The starting design was a nanobody that lay across helices, strands and loops of a Heliobacteriaceae protein, the ribosome-associated protein quality control protein P2 RNA-binding domain-containing protein. All structures and effects described here were predicted by a model, and real binding may differ.

Target sequence, possibly a single domain: MVSFLIEMTKGRGKFLEHVAEDMREPLGRLIDQAELCQRSGKVQYSNFLEPFLFEKASQLLQGYSALYFYLDGGYEEAERKRFILYPYEYDKADNNLQWLKGELAKGHGKVKHRDYLGSLLGIGIGREKIGDLKITEKGCAVVVDATLAPYIESHWREVNKYGIEVSAISVGEIPPFLEEGKIRSITVSSLRTDAIIAAVWSLSRSKAAELVQKGLLRVNGRETSRIDFVIEDQDLLSLRGYGRARVQEITGTTKKGRISLKIWQPVEL

Starting nanobody: QVQLVESGGGLVQAEGSLRLSCLVSGDSFYYNQMGWYRQAPGKQREFVARIAGFGSANYADSVRGRFTISKDNSKKTLYLQMGSLQPEDTAVYYCRLLAPGGYWGQGTQVTVSS

A model of the two together, with the target as the first chain:
Amino acid sequence: MVSFLIEMTKGRGKFLEHVAEDMREPLGRLIDQAELCQRSGKVQYSNFLEPFLFEKASQLLQGYSALYFYLDGGYEEAERKRFILYPYEYDKADNNLQWLKGELAKGHGKVKHRDYLGSLLGIGIGREKIGDLKITEKGCAVVVDATLAPYIESHWREVNKYGIEVSAISVGEIPPFLEEGKIRSITVSSLRTDAIIAAVWSLSRSKAAELVQKGLLRVNGRETSRIDFVIEDQDLLSLRGYGRARVQEITGTTKKGRISLKIWQPVEL
Amino acid sequence: QVQLVESGGGLVQAEGSLRLSCLVSGDSFYYNQMGWYRQAPGKQREFVARIAGFGSANYADSVRGRFTISKDNSKKTLYLQMGSLQPEDTAVYYCRLLAPGGYWGQGTQVTVSS
């Protein structure tokens, strides 16, 4: 609260008054970085952000006439991404990201995403420095802030009592992710959360509404409890107890007036 | 790979209008900044306009009020609506995606006759 009020000058304070409470601190930090970028003349790297921040963050940054930026998470379909801020036009960008490969020494059938992430947090790496973590055949691959990569390589030794061998890799060395999902077509009566959730997870409309109202749905990483919230193209959906999905494409309207979509969903191993 | 394909250039009389399009292939379109640049014969490439998908546009002073940049995210297309064209607007116009790799289109010629 106090830090936002202290920075309520000219455009900063007015912009932040018009964003949701859960956006104010991360966008306030982004404002600070944008201004430091311009004042110092040096490139700035944001923390990894959740997708619900991307639209407002981009709107904010575009308001700086002499600021150049792009959003990058280390690969095309990244969920968690950082902004790279330049005070000048750039021909090439260094996103300050490093892919790390972690391979388990033996046995891995029970090691889950949360186990890998928990072990990284356990060596003192903040979540905001960690991008997406993907399960691979022999372990995992993860995107991190590049300045932390040597520390992670040296200190990340175990996951669930299994030894893990960590190495920095280039983009061409990224192992195949385990089946991340498949795309399928669905039709819905509307783009409301209850209708979409029901179709994606094969639930009755009333059951879907119940789950949403209980606060079990996240849209782009943000809890969403309204059954009539409108789902948009490229939205990432997470329903506790059921899984994840992405709206890959809203493709059109059928002869009966329903809306057609392509949905990406992970396939469990 | 990202590819950028400009279209809509041509010959137009002074005070006329023209709309340029830039079709973007690939998935880098959504949140990144995009822009239009131009290069007149014998001159350096100069900034014209820039936009992110959800932000306000920025314009060079020489085109402010006459040109409008916009994006259609569903069509992955960037537009430049050019109005009140003058002979000094004659140039090759380039589409740019501000992303790793520094992607540029091939350019489209705009010629404004008096």
């Amino acid at each position: 609260m106090v830090s936002f009020l202290i920075e309520m000058t000219k455009g900063r304070g007015k912009f932040l008054e018009h964003v949701a409470e859960d956006m104010r601190e991360p966008l306030g930090r982004l404002i600070d970085q944008a201004e430091l970028c311009q004042r110092s003349g040096k490139v700035q790297y944001s923390n990894f952000l959740e997708p619900f921040l991307f639209e407002k963050a981009s709107q904010l940054l575009q308001g700086y006439s002499a600021l150049y930026f792009y959003l990058d998470g280390g690969y095309e379909e990244a969920e968690r991404k950082r902004f790279i801020l330049y005070p000048y036009e750039y021909d090439k960008a260094d996103n300050n990201l490093q892919w790390l490969k972690g391979e388990l020494a033996k046995g891995h059938g029970k090691v889950k995403h949360r186990d890998y992430l928990g072990s990284l947090l356990g060596i003192g790496i903040g979540r905001e420095k960690i991008g997406d973590l993907k399960i691979t055949e022999k372990g995992c691959a993860v995107v991190v802030d590049a300045t932390l990569a040597p520390y992670i390589e040296s200190h990340w030794r175990e996951v669930n009592k299994y030894g893990i061998e960590v190495s920095a890799i280039s983009v061409g060395e990224i192992p195949p992710f385990l089946e991340e999902g498949k795309i399928r077509s669905i039709t819905v009566s509307s783009l409301r959360t209850d209708a979409i959730i029901a179709a994606v997870w094969s639930l009755s409309r009333s059951k879907a509404a119940e789950l949403v109202q209980k606060g079990l749905l996240r849209v782009n990483g943000r809890e969403t409890s309204r059954i009539d919230f409108v789902i948009e193209d490229q939205d990432l959906l997470s329903l506790r107890g059921y899984g994840r999905a992405r709206v890959q494409e809203i493709t059109g309207t059928t002869k009966k007036g329903r809306i057609s979509l392509k949905i990406w969903q992970p396939v469990e191993l | 790979q990202v590819q950028l394909v400009e279209s809509g250039g041509g010959l137009v009389q002074a005070e006329g209008s023209l709309r340029l399009s830039c079709l973007v292939s690939g998935d880098s379109f959504y949140y990144n900044q995009m822009g239009w640049y131009r290069q007149a014969p014998g001159k350096q490439r100069e900034f014209v306009a820039r936009i992110a998908g959800f932000g306000s546009a920025n314009y060079a002073d020489s085109v402010r009020g006459r040109f409008t940049i916009s994006k259609d995210n569903s069509k992955k297309t960037l537009y430049l609506q050019m109005g009140s064209l003058q002979p000094e607007d004659t140039a090759v116009y380039y589409c740019r995606l501000l992303a790793p790799g520094g992607y540029w289109g091939q350019g489209t010629q705009v010629t404004v006759s008096s």

Residues are numbered sequentially along each chain, without an antibody numbering scheme. The binder's CDR1 spanned a target helix and strand: Tyr31 packed against target Phe54, Glu55 and Leu71, while Asn32 and Gln33 hydrogen-bonded to the strand's backbone. CDR2 gathered around target Gln62, and CDR3 met target Tyr68, Tyr70, Glu89 and Tyr90. Each step made replacements in the binder and was compared with the parent sequence, the best design up to then.

In step 1, Asn58Gly/Leu98Tyr brought a large predicted loss of binding. Binder Asn58 had hydrogen-bonded to target Gln62, and Leu98 had packed against target Tyr68 and Tyr90. The variant could not be placed reliably, so the lost amide and the added bulk both remained suspects.

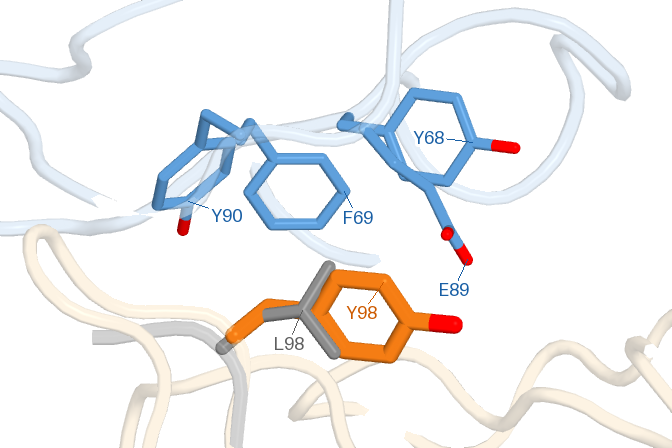
Leu98Tyr, laid onto the parent's pose near target Tyr68, Phe69, Glu89 and Tyr90, with the old side chain gray, the new one orange and target residues blue. In every panel, a dashed line is a polar contact in that particular model; the discussion ignores those that don't recur across predictions.

With Tyr31Phe, in step 2, modelled binding appeared unaffected. The ring still packed against target Phe54, Glu55 and Leu71, and the backbone gained a hydrogen bond to target Ser58. The hydroxyl seemed dispensable, and the parent was retained.

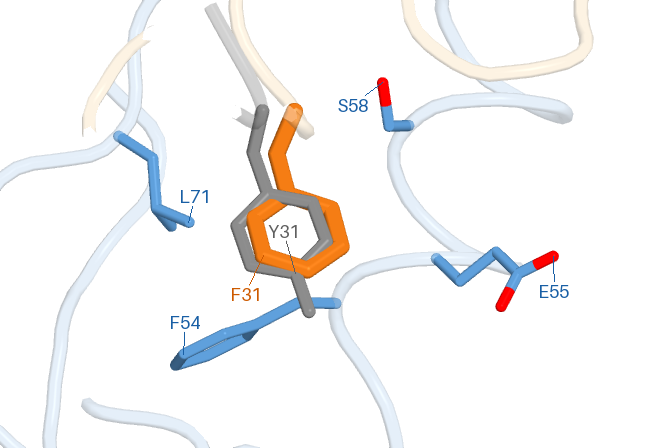
Tyr31Phe beside target Phe54, Glu55, Ser58 and Leu71.

The Tyr31Leu/Arg96Leu variant of step 3 was predicted to bind far less strongly than the parent. It removed both the CDR1 ring and the arginine that had formed a salt bridge with target Glu89. With no dependable pose, the two effects could not be separated.

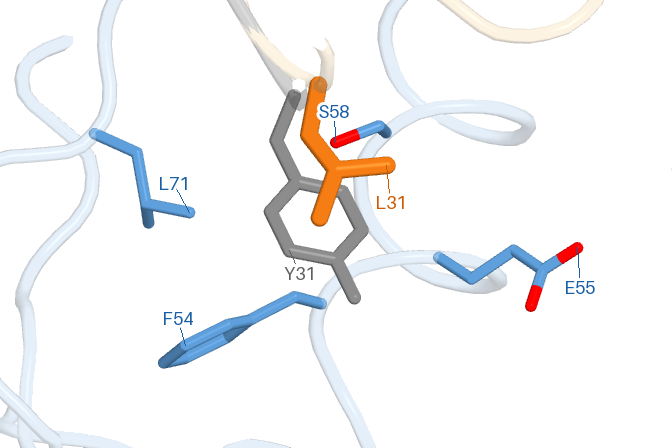
Tyr31Leu with target Phe54, Glu55, Ser58 and Leu71.

Taking on Ser56Arg in step 4 cost the binder predicted affinity. Serine had hydrogen-bonded through its backbone to target Gln62, whereas the arginine variant found no convincing pose. A long, charged side chain may have fitted poorly against this helix.

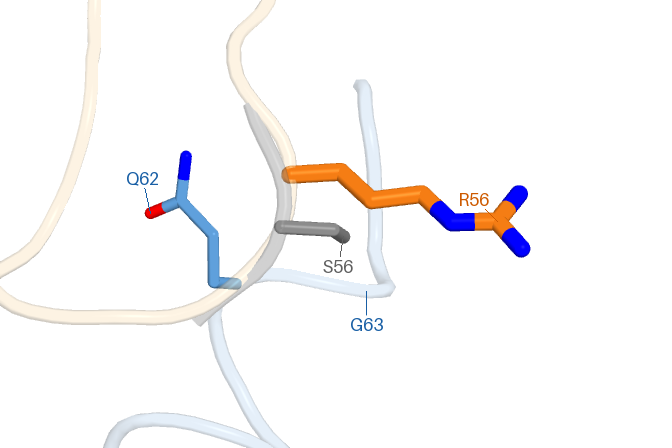
Ser56Arg near target Gln62 and Gly63.

In the presence of Ser56Pro, in step 5, computed binding appeared enhanced. Proline kept the backbone hydrogen bond and added packing against target Gln62 and Gly63. Its compact ring probably suited the surface left open by the glycine, and may also have stiffened CDR2. This variant became the parent.

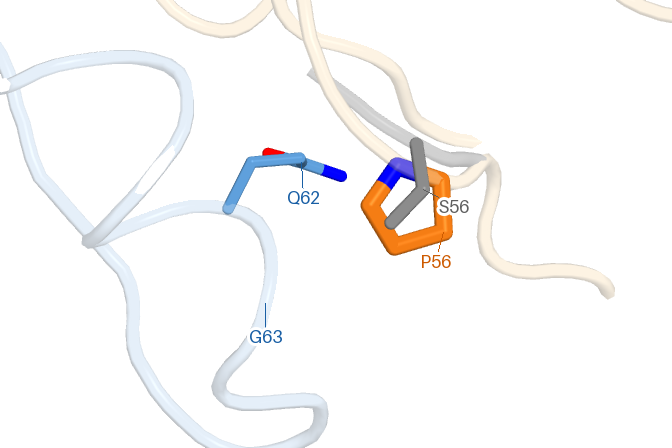
Ser56Pro beside target Gln62 and Gly63.

Step 6 gave Gly26Ala/Pro56Leu, which was expected to bind much more weakly. Binder position 26 only grazed target Glu76 in either form. Leu56 reached target Leu5 but gave up proline's contacts with Gln62 and Gly63, making it the likelier cause, though it was not tested alone.

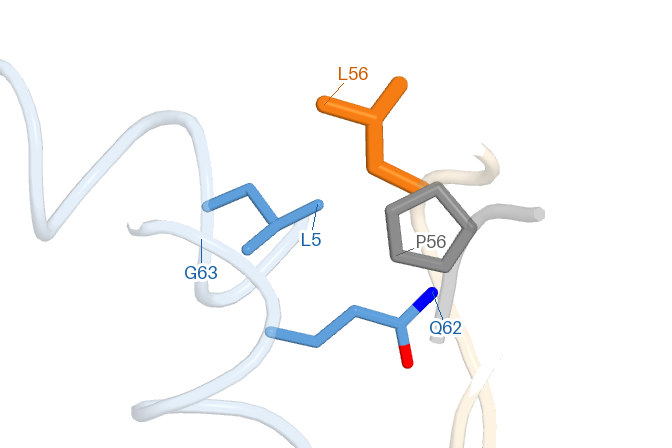
Pro56Leu with target Leu5, Gln62 and Gly63.

Gly53Ser/Arg96Tyr, in step 7, led to a predicted loss of binding. Binder Gly53 had brushed target Ser58, and Arg96 had bonded to target Glu89 and the Tyr90 backbone. Neither new residue made a lasting contact, and binder Gln33 lost a hydrogen bond to the target Leu67 backbone. New bonds from binder Asp27 and Ser28 to target Glu76 evidently did not compensate.

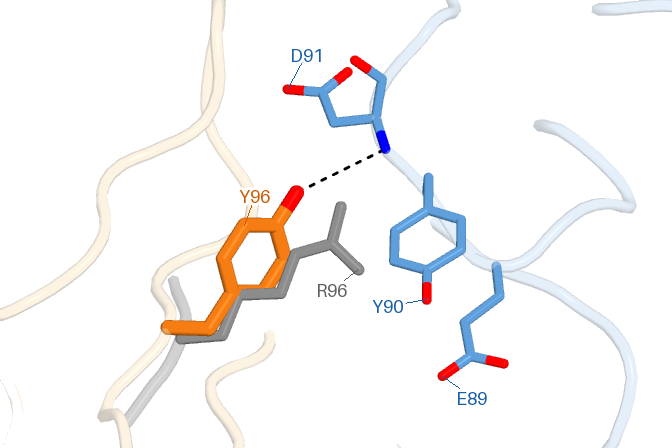
Arg96Tyr near target Glu89, Tyr90 and Asp91.

With Tyr31Phe/Leu98Asn, in step 8, modelled binding improved, and the pair entered the parent sequence. Phe31 kept the tyrosine's contacts, while Asn98 exchanged packing on target Tyr68 and Tyr90 for a hydrogen bond to target Tyr86. Binder Trp104 now lay against Tyr90, although Arg96 lost its salt bridge. Because Tyr31Phe alone had been neutral in an earlier parent, the asparagine was the more probable source of the gain.

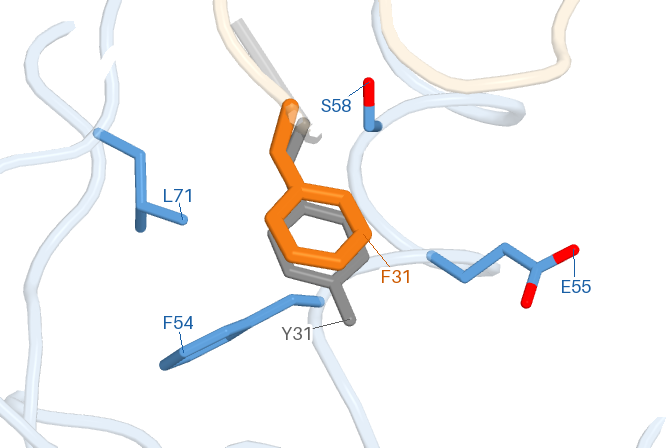
Tyr31Phe among target Phe54, Glu55, Ser58 and Leu71.

The Gln33His/Phe54Leu variant of step 9 was computed to bind far less strongly. Binder Gln33 had hydrogen-bonded to target Gln62 and the backbone of Leu67 and Phe69, and the binder's own Phe54 had rested on target Glu55 and Gln59. No reliable pose emerged. A rigid histidine ring might not reproduce the reach of glutamine's amide, but the leucine could also have contributed.

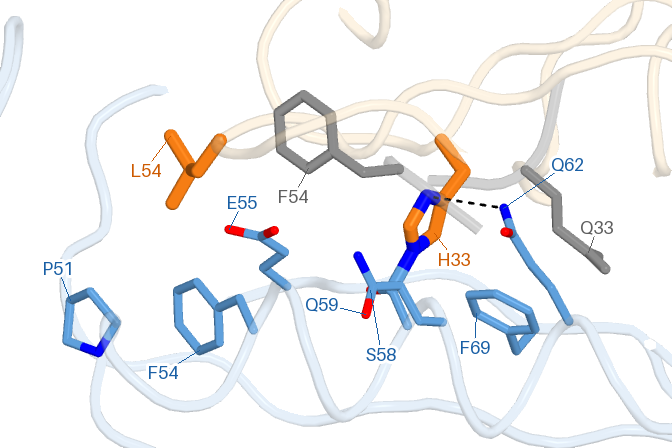
Gln33His/Phe54Leu with target residues including Glu55, Gln59, Gln62 and Phe69.

Step 10 introduced Phe54Ser/Arg96Lys and raised predicted affinity. Where phenylalanine had packed against polar target residues, Ser54 hydrogen-bonded to target Glu55 through both side chain and backbone, plausibly a better match for an acidic neighbor. Lys96 kept the positive charge and traded packing on target Tyr90 for a hydrogen bond to the Glu89 backbone. Elsewhere, binder Tyr30 met target Gln234, and Asn98 bonded to the target Phe69 backbone. Neither replacement could be credited alone, and both were carried forward.

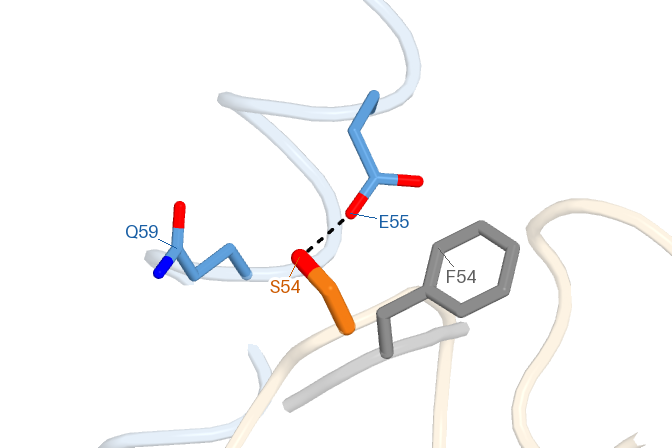
Phe54Ser beside target Glu55 and Gln59.

In the presence of Phe31Leu/Ala99Val, in step 11, computed binding appeared diminished. Binder position 99 hardly reached target Tyr70 before or after. Leu31 still packed against target Phe54 and Glu55 but touched Ser58 in place of Leu71, suggesting that a ring better spanned helix and strand. Binder Asn32 also lost its packing on Leu71, and Arg50 lost a salt bridge to target Glu89.

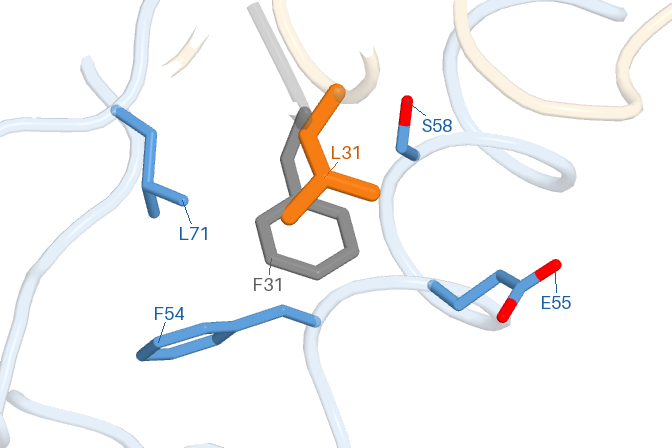
Phe31Leu with target Phe54, Glu55, Ser58 and Leu71.

Step 12 returned to tyrosine with Phe31Tyr, and the variant was expected to bind about as strongly as the parent. Its contacts with target Phe54, Glu55, Ser58 and Leu71 were unchanged, again suggesting that the hydroxyl mattered little. Phe31 stayed.

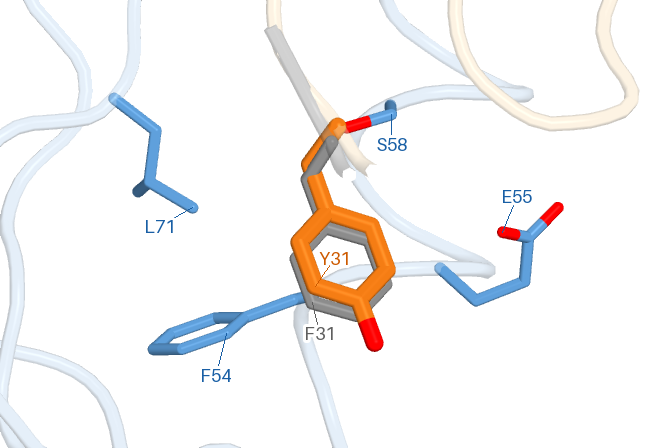
Phe31Tyr beside target Phe54, Glu55, Ser58 and Leu71.

Adopting Pro100Tyr in step 13 produced essentially no change in predicted binding. The larger ring kept contact with target Tyr70 and exchanged Asp72 for Asp94 and Asn95, while binder Asn98 lost its bond to the target Phe69 backbone. Gains and losses may have cancelled, and proline remained.

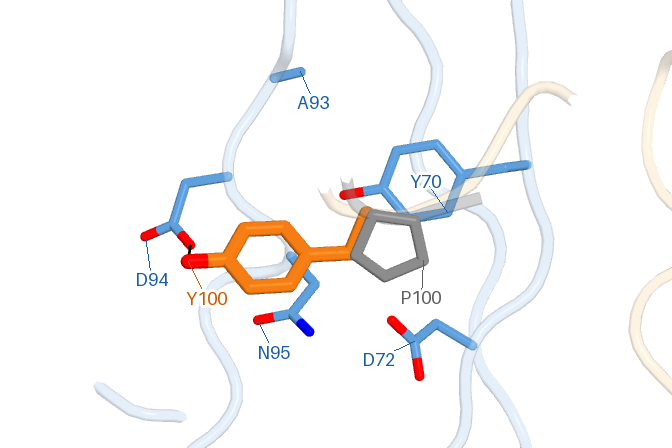
Pro100Tyr near target Tyr70, Asp72, Ala93, Asp94 and Asn95.

With Gln33His/Ser54Leu, in step 14, modelled binding fell sharply. The pair removed the glutamine that had linked target Gln62 to the neighboring strand and the serine hydroxyl that had engaged target Glu55. The pose was uncertain, and since these same two residues had been introduced in step 9, their separate effects remained unknown.

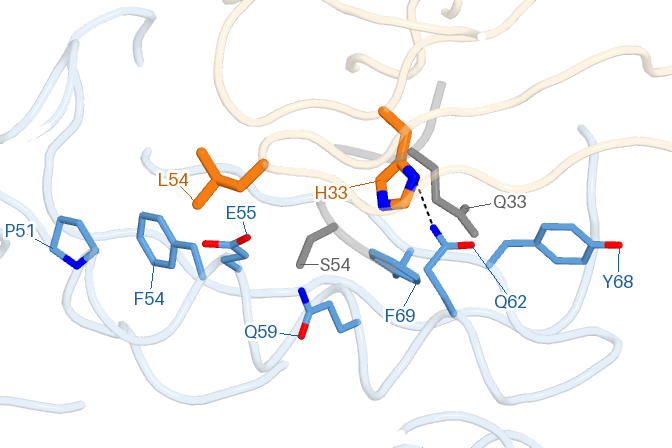
Gln33His/Ser54Leu with target residues including Glu55, Gln62, Tyr68 and Phe69.

The Ala52Leu/Ser54Phe variant of step 15 was predicted to bind far more weakly than the parent. Binder Ala52 had nestled against target Gln62 and Phe69, and Ser54 had bonded to target Glu55. No trustworthy pose was found. Earlier parents had accommodated phenylalanine at binder position 54, so crowding by Leu52 was a reasonable, unproven explanation.

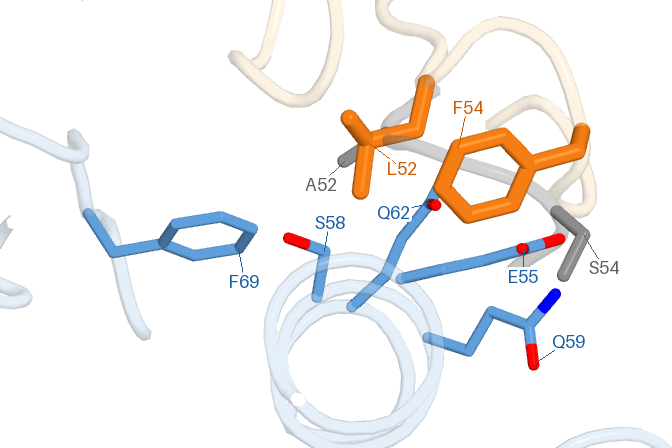
Ala52Leu/Ser54Phe with target Glu55, Ser58, Gln59, Gln62 and Phe69.

Ser28Asp/Ala99Ser, in step 16, left expected binding about the same, and the parent was kept. Binder Ser28 had only skimmed target Glu76, and aspartate made no persistent contact. Ser99, like alanine, scarcely met target Tyr70. Both positions apparently lay too near the rim for these replacements to matter.

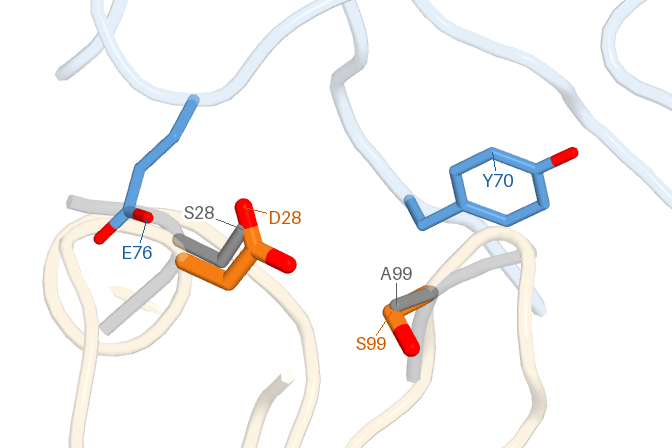
Ser28Asp/Ala99Ser near target Tyr70 and Glu76.

The best design overall was therefore that of step 10, carrying Tyr31Phe/Phe54Ser/Ser56Pro/Arg96Lys/Leu98Asn. It was predicted to bind far better than the starting nanobody, with a confidently modelled interface.

Final sequence: QVQLVESGGGLVQAEGSLRLSCLVSGDSFYFNQMGWYRQAPGKQREFVARIAGSGPANYADSVRGRFTISKDNSKKTLYLQMGSLQPEDTAVYYCKLNAPGGYWGQGTQVTVSS

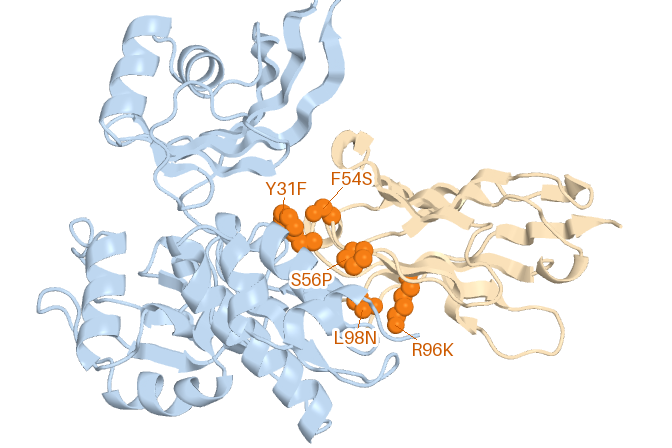
The final complex, with the target pale blue, the binder pale orange and side chains that differ from the start shown as orange spheres.

Taken together, the predictions favored a binder that bridged the target's helix and adjacent strand. They favored an aromatic ring, phenylalanine or tyrosine, at binder position 31 against target Phe54, Glu55 and Leu71, with the amides of binder Asn32 and Gln33 retained to bond to the strand's backbone. Along the helix they favored compact CDR2 residues: alanine at 52, serine at 54 facing target Glu55, and proline at 56 over target Gln62 and Gly63. Near target Tyr86 and Glu89 they favored polar partners, namely binder Asn98 and Lys96, supported by Tyr37 and Arg50.

Arginine at binder position 56 was disfavored on its own. Leucine at 31, 52, 54 or 56, histidine at 33, leucine or tyrosine at 96, and glycine at 58 with tyrosine at 98 all appeared in designs predicted to bind more weakly, although only in paired replacements. Across these steps, the predictions rewarded close fit and well-placed hydrogen bonds over added bulk.